# Substitutions in an antibody Fv against an EthD domain

The target was an EthD domain-containing protein from the fungal family Herpotrichiellaceae. The site comprised several helical segments and adjoining loops. All structures and outcomes here were computed, and nothing was measured.

Target sequence: MSAGRQPYIRISIFIKRKPGTSSEEFHTHWSGVHADVVRSLPGYLHLCKRYTQFHALPEYQDQEKVMGLPVLPFDGIVEIWIESVDKYVRHVSQEDIVKALAADEQQFMTREDAFIMVGYETLEIGEPVPGFA

Starting Fv: VH: QVQLQESGAEVMKPGASVKISCKATGYKLTRGALEWVKQRPGHGLEWIGEILPIIGQTYYNEKFKGKATFTADTSSNTAYMQLSSLTSEDSAVYYCARDYEGESYWGQGTTLTVSS VL: DIELTQSPATLSVTPGDSVSLSCRASQSVDDFLHWYQQKSHESPRLLIKYANELASGIPSRFSGSGSGTDFTLSINSVETEDFGMYFCQQVGEFPFTFGGGTKLEIK

In silico complex, binder last:
């Protein structure tokens, strides 16, 4: 039975690796150094209720199609669960947070090529994320 | 056990520089921001700024720009604050502090006395 | 800089009394406000984070409320160990300023 709309708003940010960076370098830096930068941002862990990184598998990203569908031209998706878009954006748009993120992002991704989607989830099959229900 | 251990008390002359250390044990210094705070009698607590040791990025309260310089040595798990061009107004207790996984940790404080 | 005004400056009470301490910000800080206790010759100790979250190891007689510009720290049935200084700190925007403090002292 569907539990319906899940708590929180989800932000999905689609990112591309920096030209000249290997797939291995991108994924290692993103889940390592960059994740620690994010954990270090003032107030971030208060706003962000869940943070996940979807790492595109290189063997599928190098194909034109999978299951008959064109492959999205992104190397990863960061997923962020928040209570308020306005509160989140206001906080993370502060100069010092922007500066910290930009300084590290320049090492492994191309920020100007990123895309964003904001939405909510409905649970149709499976169990809720622990702590969300 | 997470602890922040600061270097011992300092007595300095005006115009000198001093470097205060903050050694972290029980966690990797790179796992979060580390903050510095000044406390003078009658002036309360003042936030000096912070460092993100993983990338070396620093943020200073404008009031302390040019006065304080933060560094971190990740191999020794130690953060440092250098105070330059000391005056009597720099006489204070200095704390390093951080939040880590919902917990708050403070060093024991370093007393700095600047006198001629 | 966001100015934090704490009141009263001094609060004299008898153990067992319940008290409220005020912190008012010069502009909204949403819920980005922490409360600290500091006893003589000790480092500050976090009591309440983000306006209303009790910090680990802090007795439940402490609670926080408020958002925006007006915040309250409440102590239900003050104990002898609670006397000392109390500070608020906003952590919404740099510089992360502190209030001037409230001294809680025995009557």

Numbering runs sequentially along each chain. Binder residues carry VH or VL, and unprefixed residues are the target's. Initially, VH lay against V33 to S40 and reached D96 and A100, while VL covered P42 to L47 and K87 to D96. Each mutant was built from and compared with the incumbent, the best design so far.

## VH Q57->Y

VH Q57 grazed K99, A100 and A103. The substitution was predicted to boost binding and was kept. Tyrosine packed against all three, probably because its broad ring suited the alanine methyls and lysine's hydrocarbon stem. VH I55 also gained contact with D104, and VH Y100 with R39.

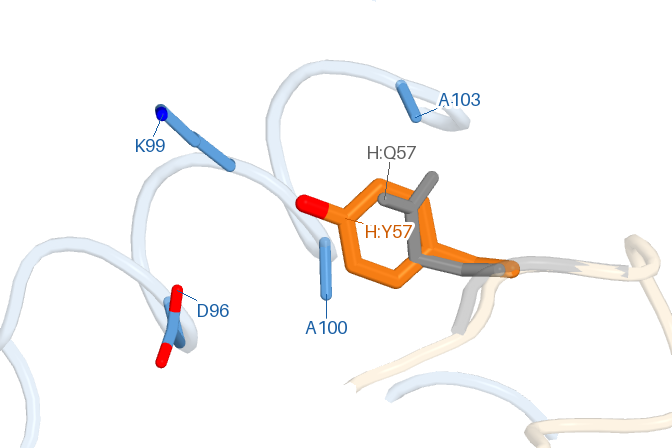
VH Q57->Y beside K99, A100 and A103, with the old side chain gray, the new orange and target residues blue. Each close-up shows one of several predicted models, with close polar atoms joined by dashes; only those that persist from model to model count as bonds in the text.

## VH R31->S and VL F32->H

VH R31 formed a salt bridge with D36, although close to the like-charged R39. VL F32 lay against G43, H46, L47 and H91. This mutant came out far behind in the prediction and could not be reliably placed on the target. Losing the charge pair, making the ring more polar, or both could have been responsible.

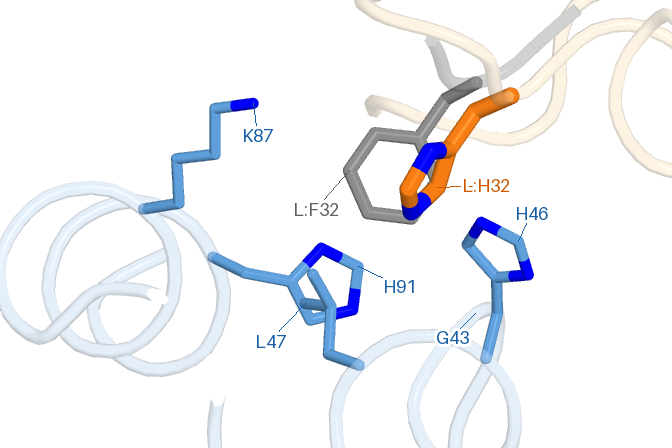
VL F32->H among G43, H46, L47 and H91.

## VH Y57->A

VH Y57 covered K99, A100 and A103. Alanine was predicted to diminish binding. It held no steady contact, and VH I55 lost D104, suggesting that this patch needed a large side chain to reach it.

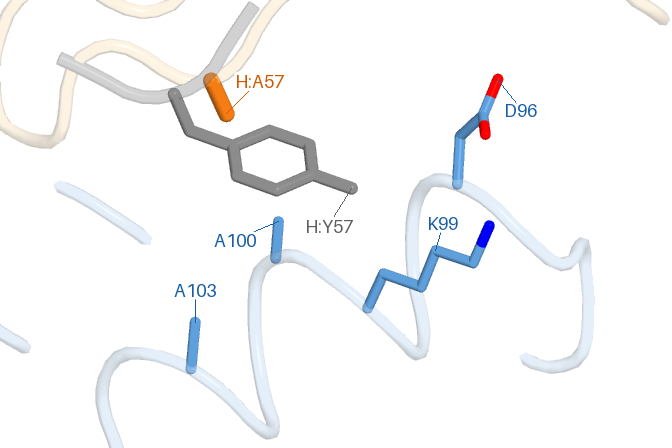
VH Y57->A beside K99, A100 and A103.

## VL E93->K

VL E93 only brushed Q94. The charge reversal came out ahead in the prediction and joined the incumbent. Lysine also only brushed Q94, and VH Y100 lost R39, so contacts did not explain the gain. Reduced repulsion from D96 was one possibility.

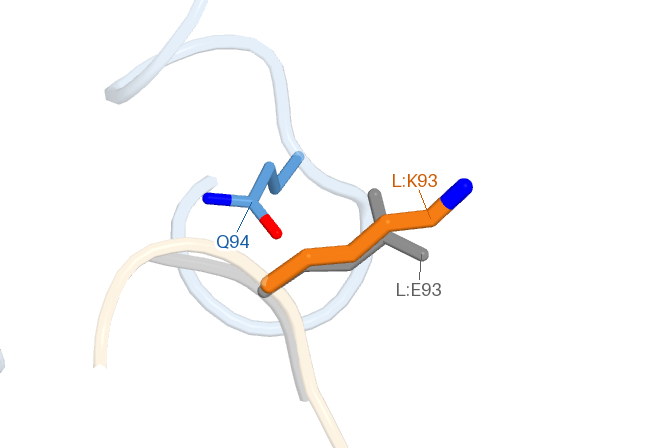
VL E93->K near Q94.

## VL Y50->A

VL Y50 rested on H46. Its truncation was predicted to be very harmful, leaving no dependable binding arrangement. Ring packing against the histidine apparently anchored this part of the interface.

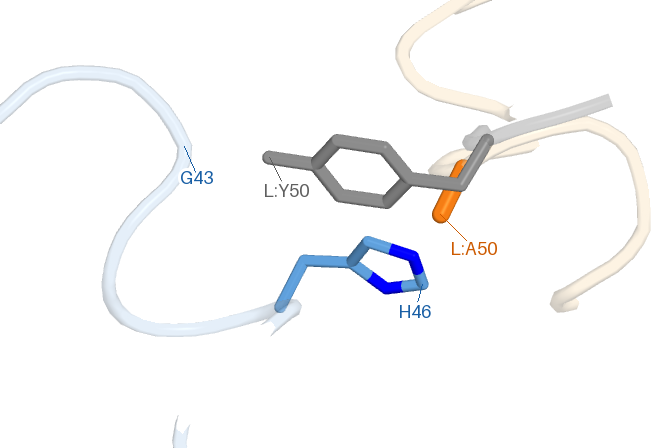
VL Y50->A near G43 and H46.

## VH E101->Q and VL F32->Y

VH E101 skimmed L45, and VL F32 contacted G43, H46, L47 and H91. Together the substitutions were predicted to diminish binding. Glutamine packed on L45, and tyrosine kept the ring's contacts while hydrogen bonding to the G43 backbone, but VL F94 lost contact with I97. The new bond may not have repaid the cost of burying a hydroxyl, though either substitution could have caused the decline.

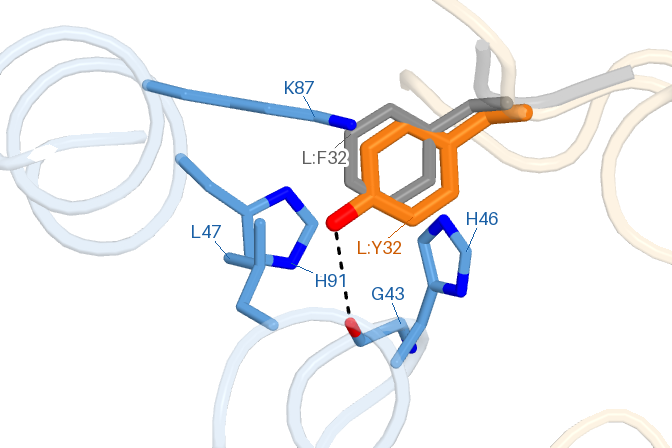
VL F32->Y among G43, H46, L47 and H91.

## VH G32->A and VH I54->V

The VH G32 backbone hydrogen bonded to S40, while VH I54 sat on V33, D36 and V37. The pair was predicted to be helpful, and both were carried forward. Alanine only grazed S40, valine retained all three partners, and VH Y57 settled against A103. A stiffer loop or an easier fit against the helix might have helped, but neither substitution was tested alone.

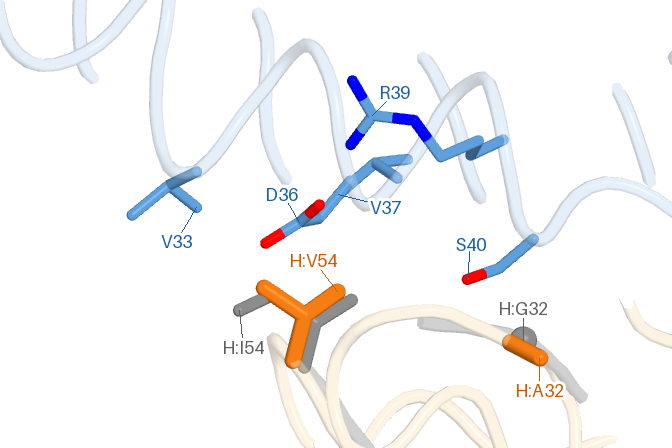
VH I54->V and VH G32->A along V33, D36, V37 and S40.

## VH E50->A and VL Y50->L

VH E50 lightly touched P42, and VL Y50 leaned on H46. The prediction put this mutant far behind. Alanine made no steady contact, although VH Y59 reached P42. Leucine still met H46, but VL D31 lost its hydrogen bond and packing there, and VL F32 lost G43. Aliphatic bulk seemed a poor replacement for the ring, though the VH substitution may have contributed.

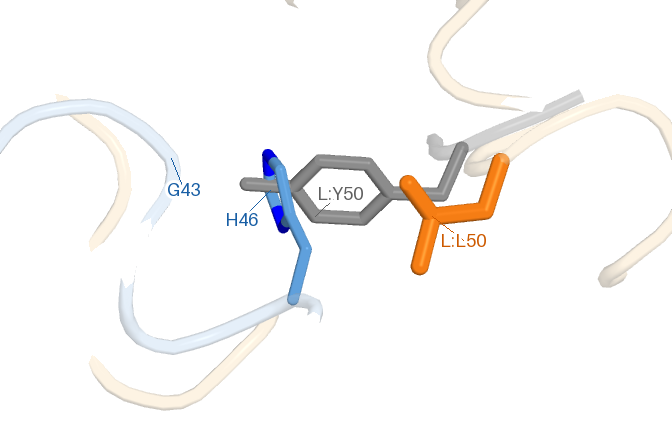
VL Y50->L near G43 and H46.

## VH V54->K and VL F32->Y

VH V54 contacted V33, D36 and V37, and VL F32 lay against G43, H46, L47 and H91. This combination was predicted to be harmful. Lysine formed a salt bridge with D36 but gave up V37, and tyrosine again bonded to the G43 backbone. An exposed charge pair may have been worth less than hydrophobic packing. Tyrosine's presence in a second losing mutant also made it suspect, without isolating its effect.

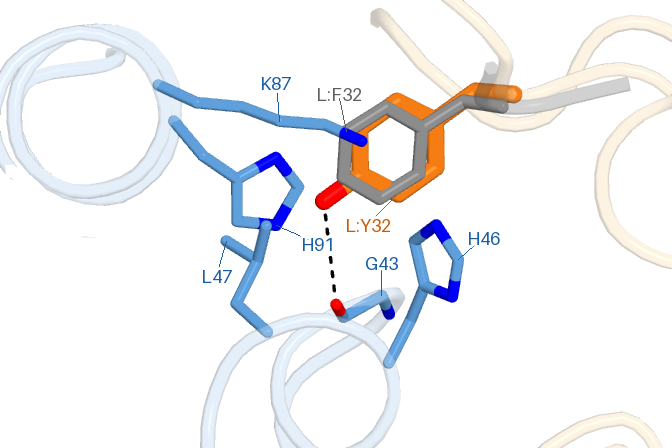
VL F32->Y beside G43, H46, K87 and H91.

## VL F32->W and VL V91->I

VL F32 touched G43, H46, L47 and H91, the last of which VL V91 barely reached. Enlarging both was predicted to be harmless but no improvement, so the incumbent stayed. Tryptophan kept those contacts and extended to K87, while isoleucine remained peripheral. The site apparently had room for a larger, mostly nonpolar ring.

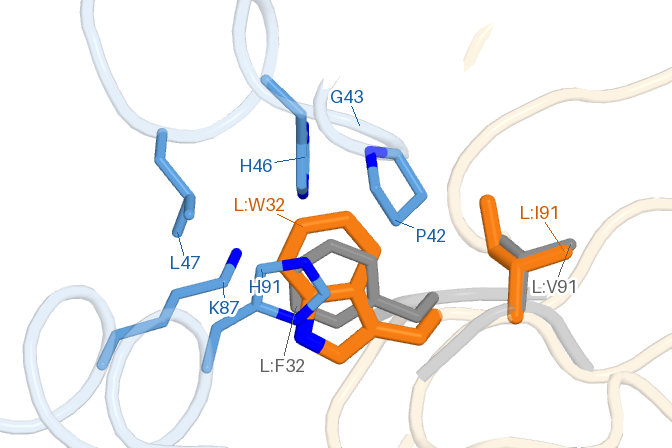
VL F32->W and VL V91->I near H46, L47, K87 and H91.

## VL F94->Y

VL F94 packed against P42 and D96. Predicted binding was essentially unchanged, and phenylalanine was retained. Tyrosine had the same partners and made no new hydrogen bond, so the ring probably did the work.

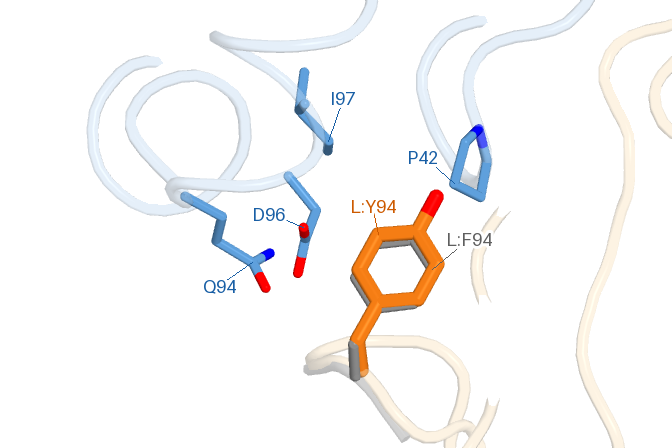
VL F94->Y beside P42 and D96.

## VH L34->M and VH Y59->I

VH L34 had no steady target contact, whereas VH Y59 packed on D96 and hydrogen bonded to its backbone. The mutant came out ahead in the prediction and became the incumbent. Methionine stayed off the target, and isoleucine kept only the packing. VH Y57 lost A103 but hydrogen bonded to D96, VH E50 packed on P42, and VL D30 on K87. A smaller residue at VH 59 perhaps let its neighbors settle, although methionine could have acted indirectly.

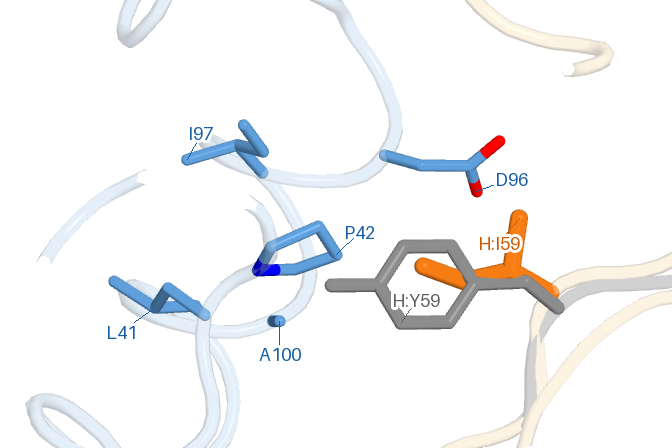
VH Y59->I near P42, D96, I97 and A100.

## VH I59->T and VL Y50->H

VH I59 rested on D96, and VL Y50 on H46. The prediction was about level, and neither substitution was adopted. Both contacts survived, and histidine added a hydrogen bond to H46. The VH T30 backbone also bonded to S40, and VH Y57 packed on D96. A compact branched residue at VH 59 and a ring at VL 50 seemed sufficient.

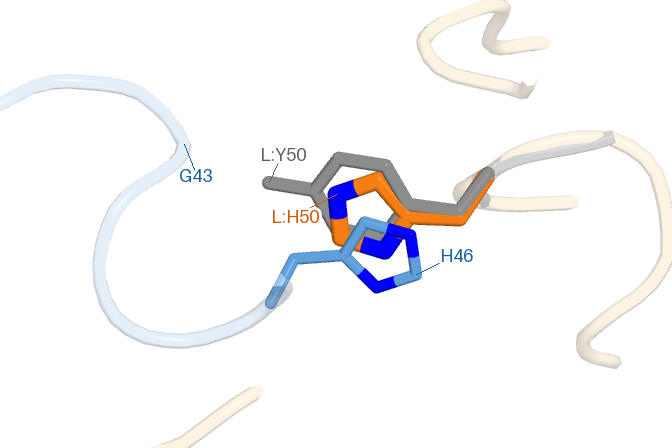
VL Y50->H near G43 and H46.

## VH A32->S and VH I59->Y

VH A32 grazed S40, and VH I59 packed on D96. These substitutions were predicted to diminish binding. Each new residue kept its partner, but the VH E50 contact with P42 vanished, as did hydrogen bonds from VH Y57 to D96 and the VL G92 backbone to H91. This supported the idea that tyrosine crowded its neighbors, though serine's share was unknown.

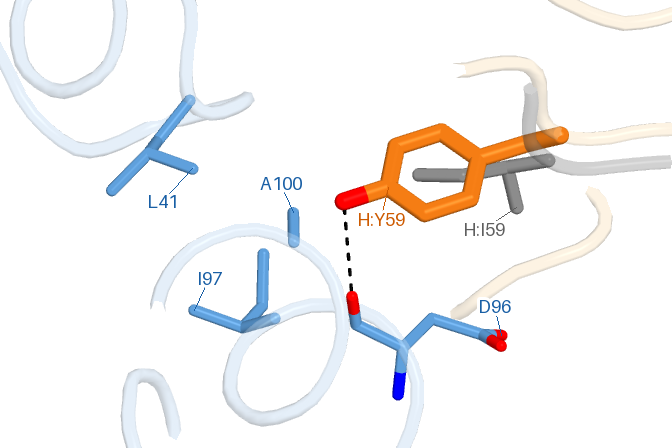
VH I59->Y near L41, D96, I97 and A100.

## VL Y50->H and VL V91->Q

VL Y50 lay against H46, and VL V91 brushed H91. The pair was predicted to make little difference and was not kept. Histidine again packed and hydrogen bonded with H46, glutamine stayed peripheral, and the VL G92 backbone lost its bond to H91. Histidine thus appeared to be a workable alternative ring.

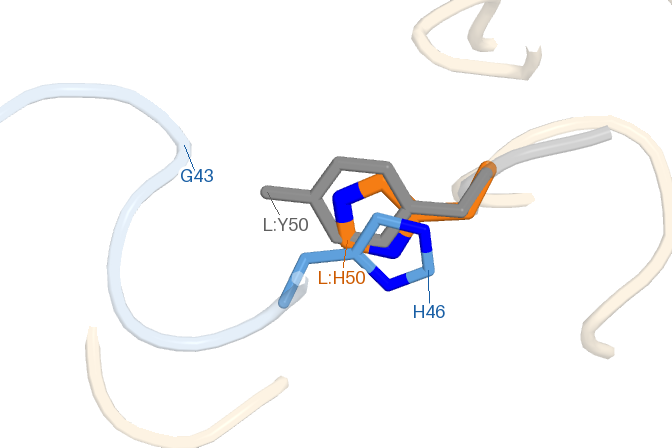
VL Y50->H beside G43 and H46.

## The best design and what the target favored

The best design carried VH G32->A, L34->M, I54->V, Q57->Y and Y59->I, plus VL E93->K. It came out far ahead of the start in the prediction, with a confidently modelled interface.

Final Fv: VH: QVQLQESGAEVMKPGASVKISCKATGYKLTRAAMEWVKQRPGHGLEWIGEILPVIGYTIYNEKFKGKATFTADTSSNTAYMQLSSLTSEDSAVYYCARDYEGESYWGQGTTLTVSS VL: DIELTQSPATLSVTPGDSVSLSCRASQSVDDFLHWYQQKSHESPRLLIKYANELASGIPSRFSGSGSGTDFTLSINSVETEDFGMYFCQQVGKFPFTFGGGTKLEIK

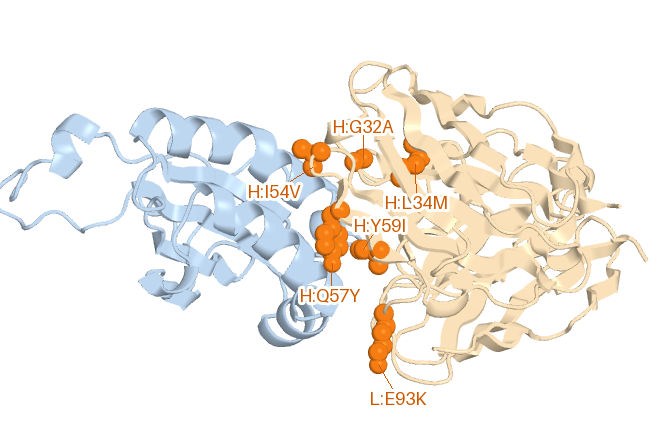
The final complex, with the target pale blue, the binder pale orange and side chains differing from the start as orange spheres.

The predictions favored aromatic rings around H46: tyrosine or histidine at VL 50, and phenylalanine or tryptophan at VL 32. They also favored tyrosine at VH 57 over K99 and A100, a small hydrophobic residue at VH 54 on V33 and V37, and a compact branched one at VH 59 beside D96. Lysine was preferred to glutamate at VL 93, and either phenylalanine or tyrosine served at VL 94 against P42. The best design retained salt bridges from VH R31 to D36, VL D30 to R90 and VL D31 to K87, though none was tested alone.

The predictions argued most directly against alanine at VL 50 or VH 57. Evidence from paired substitutions also counted against leucine at VL 50, histidine or tyrosine at VL 32, serine at VH 31 and lysine at VH 54. Overall, they favored well-fitted packing, and an extra hydrogen bond or salt bridge did not reliably improve predicted binding.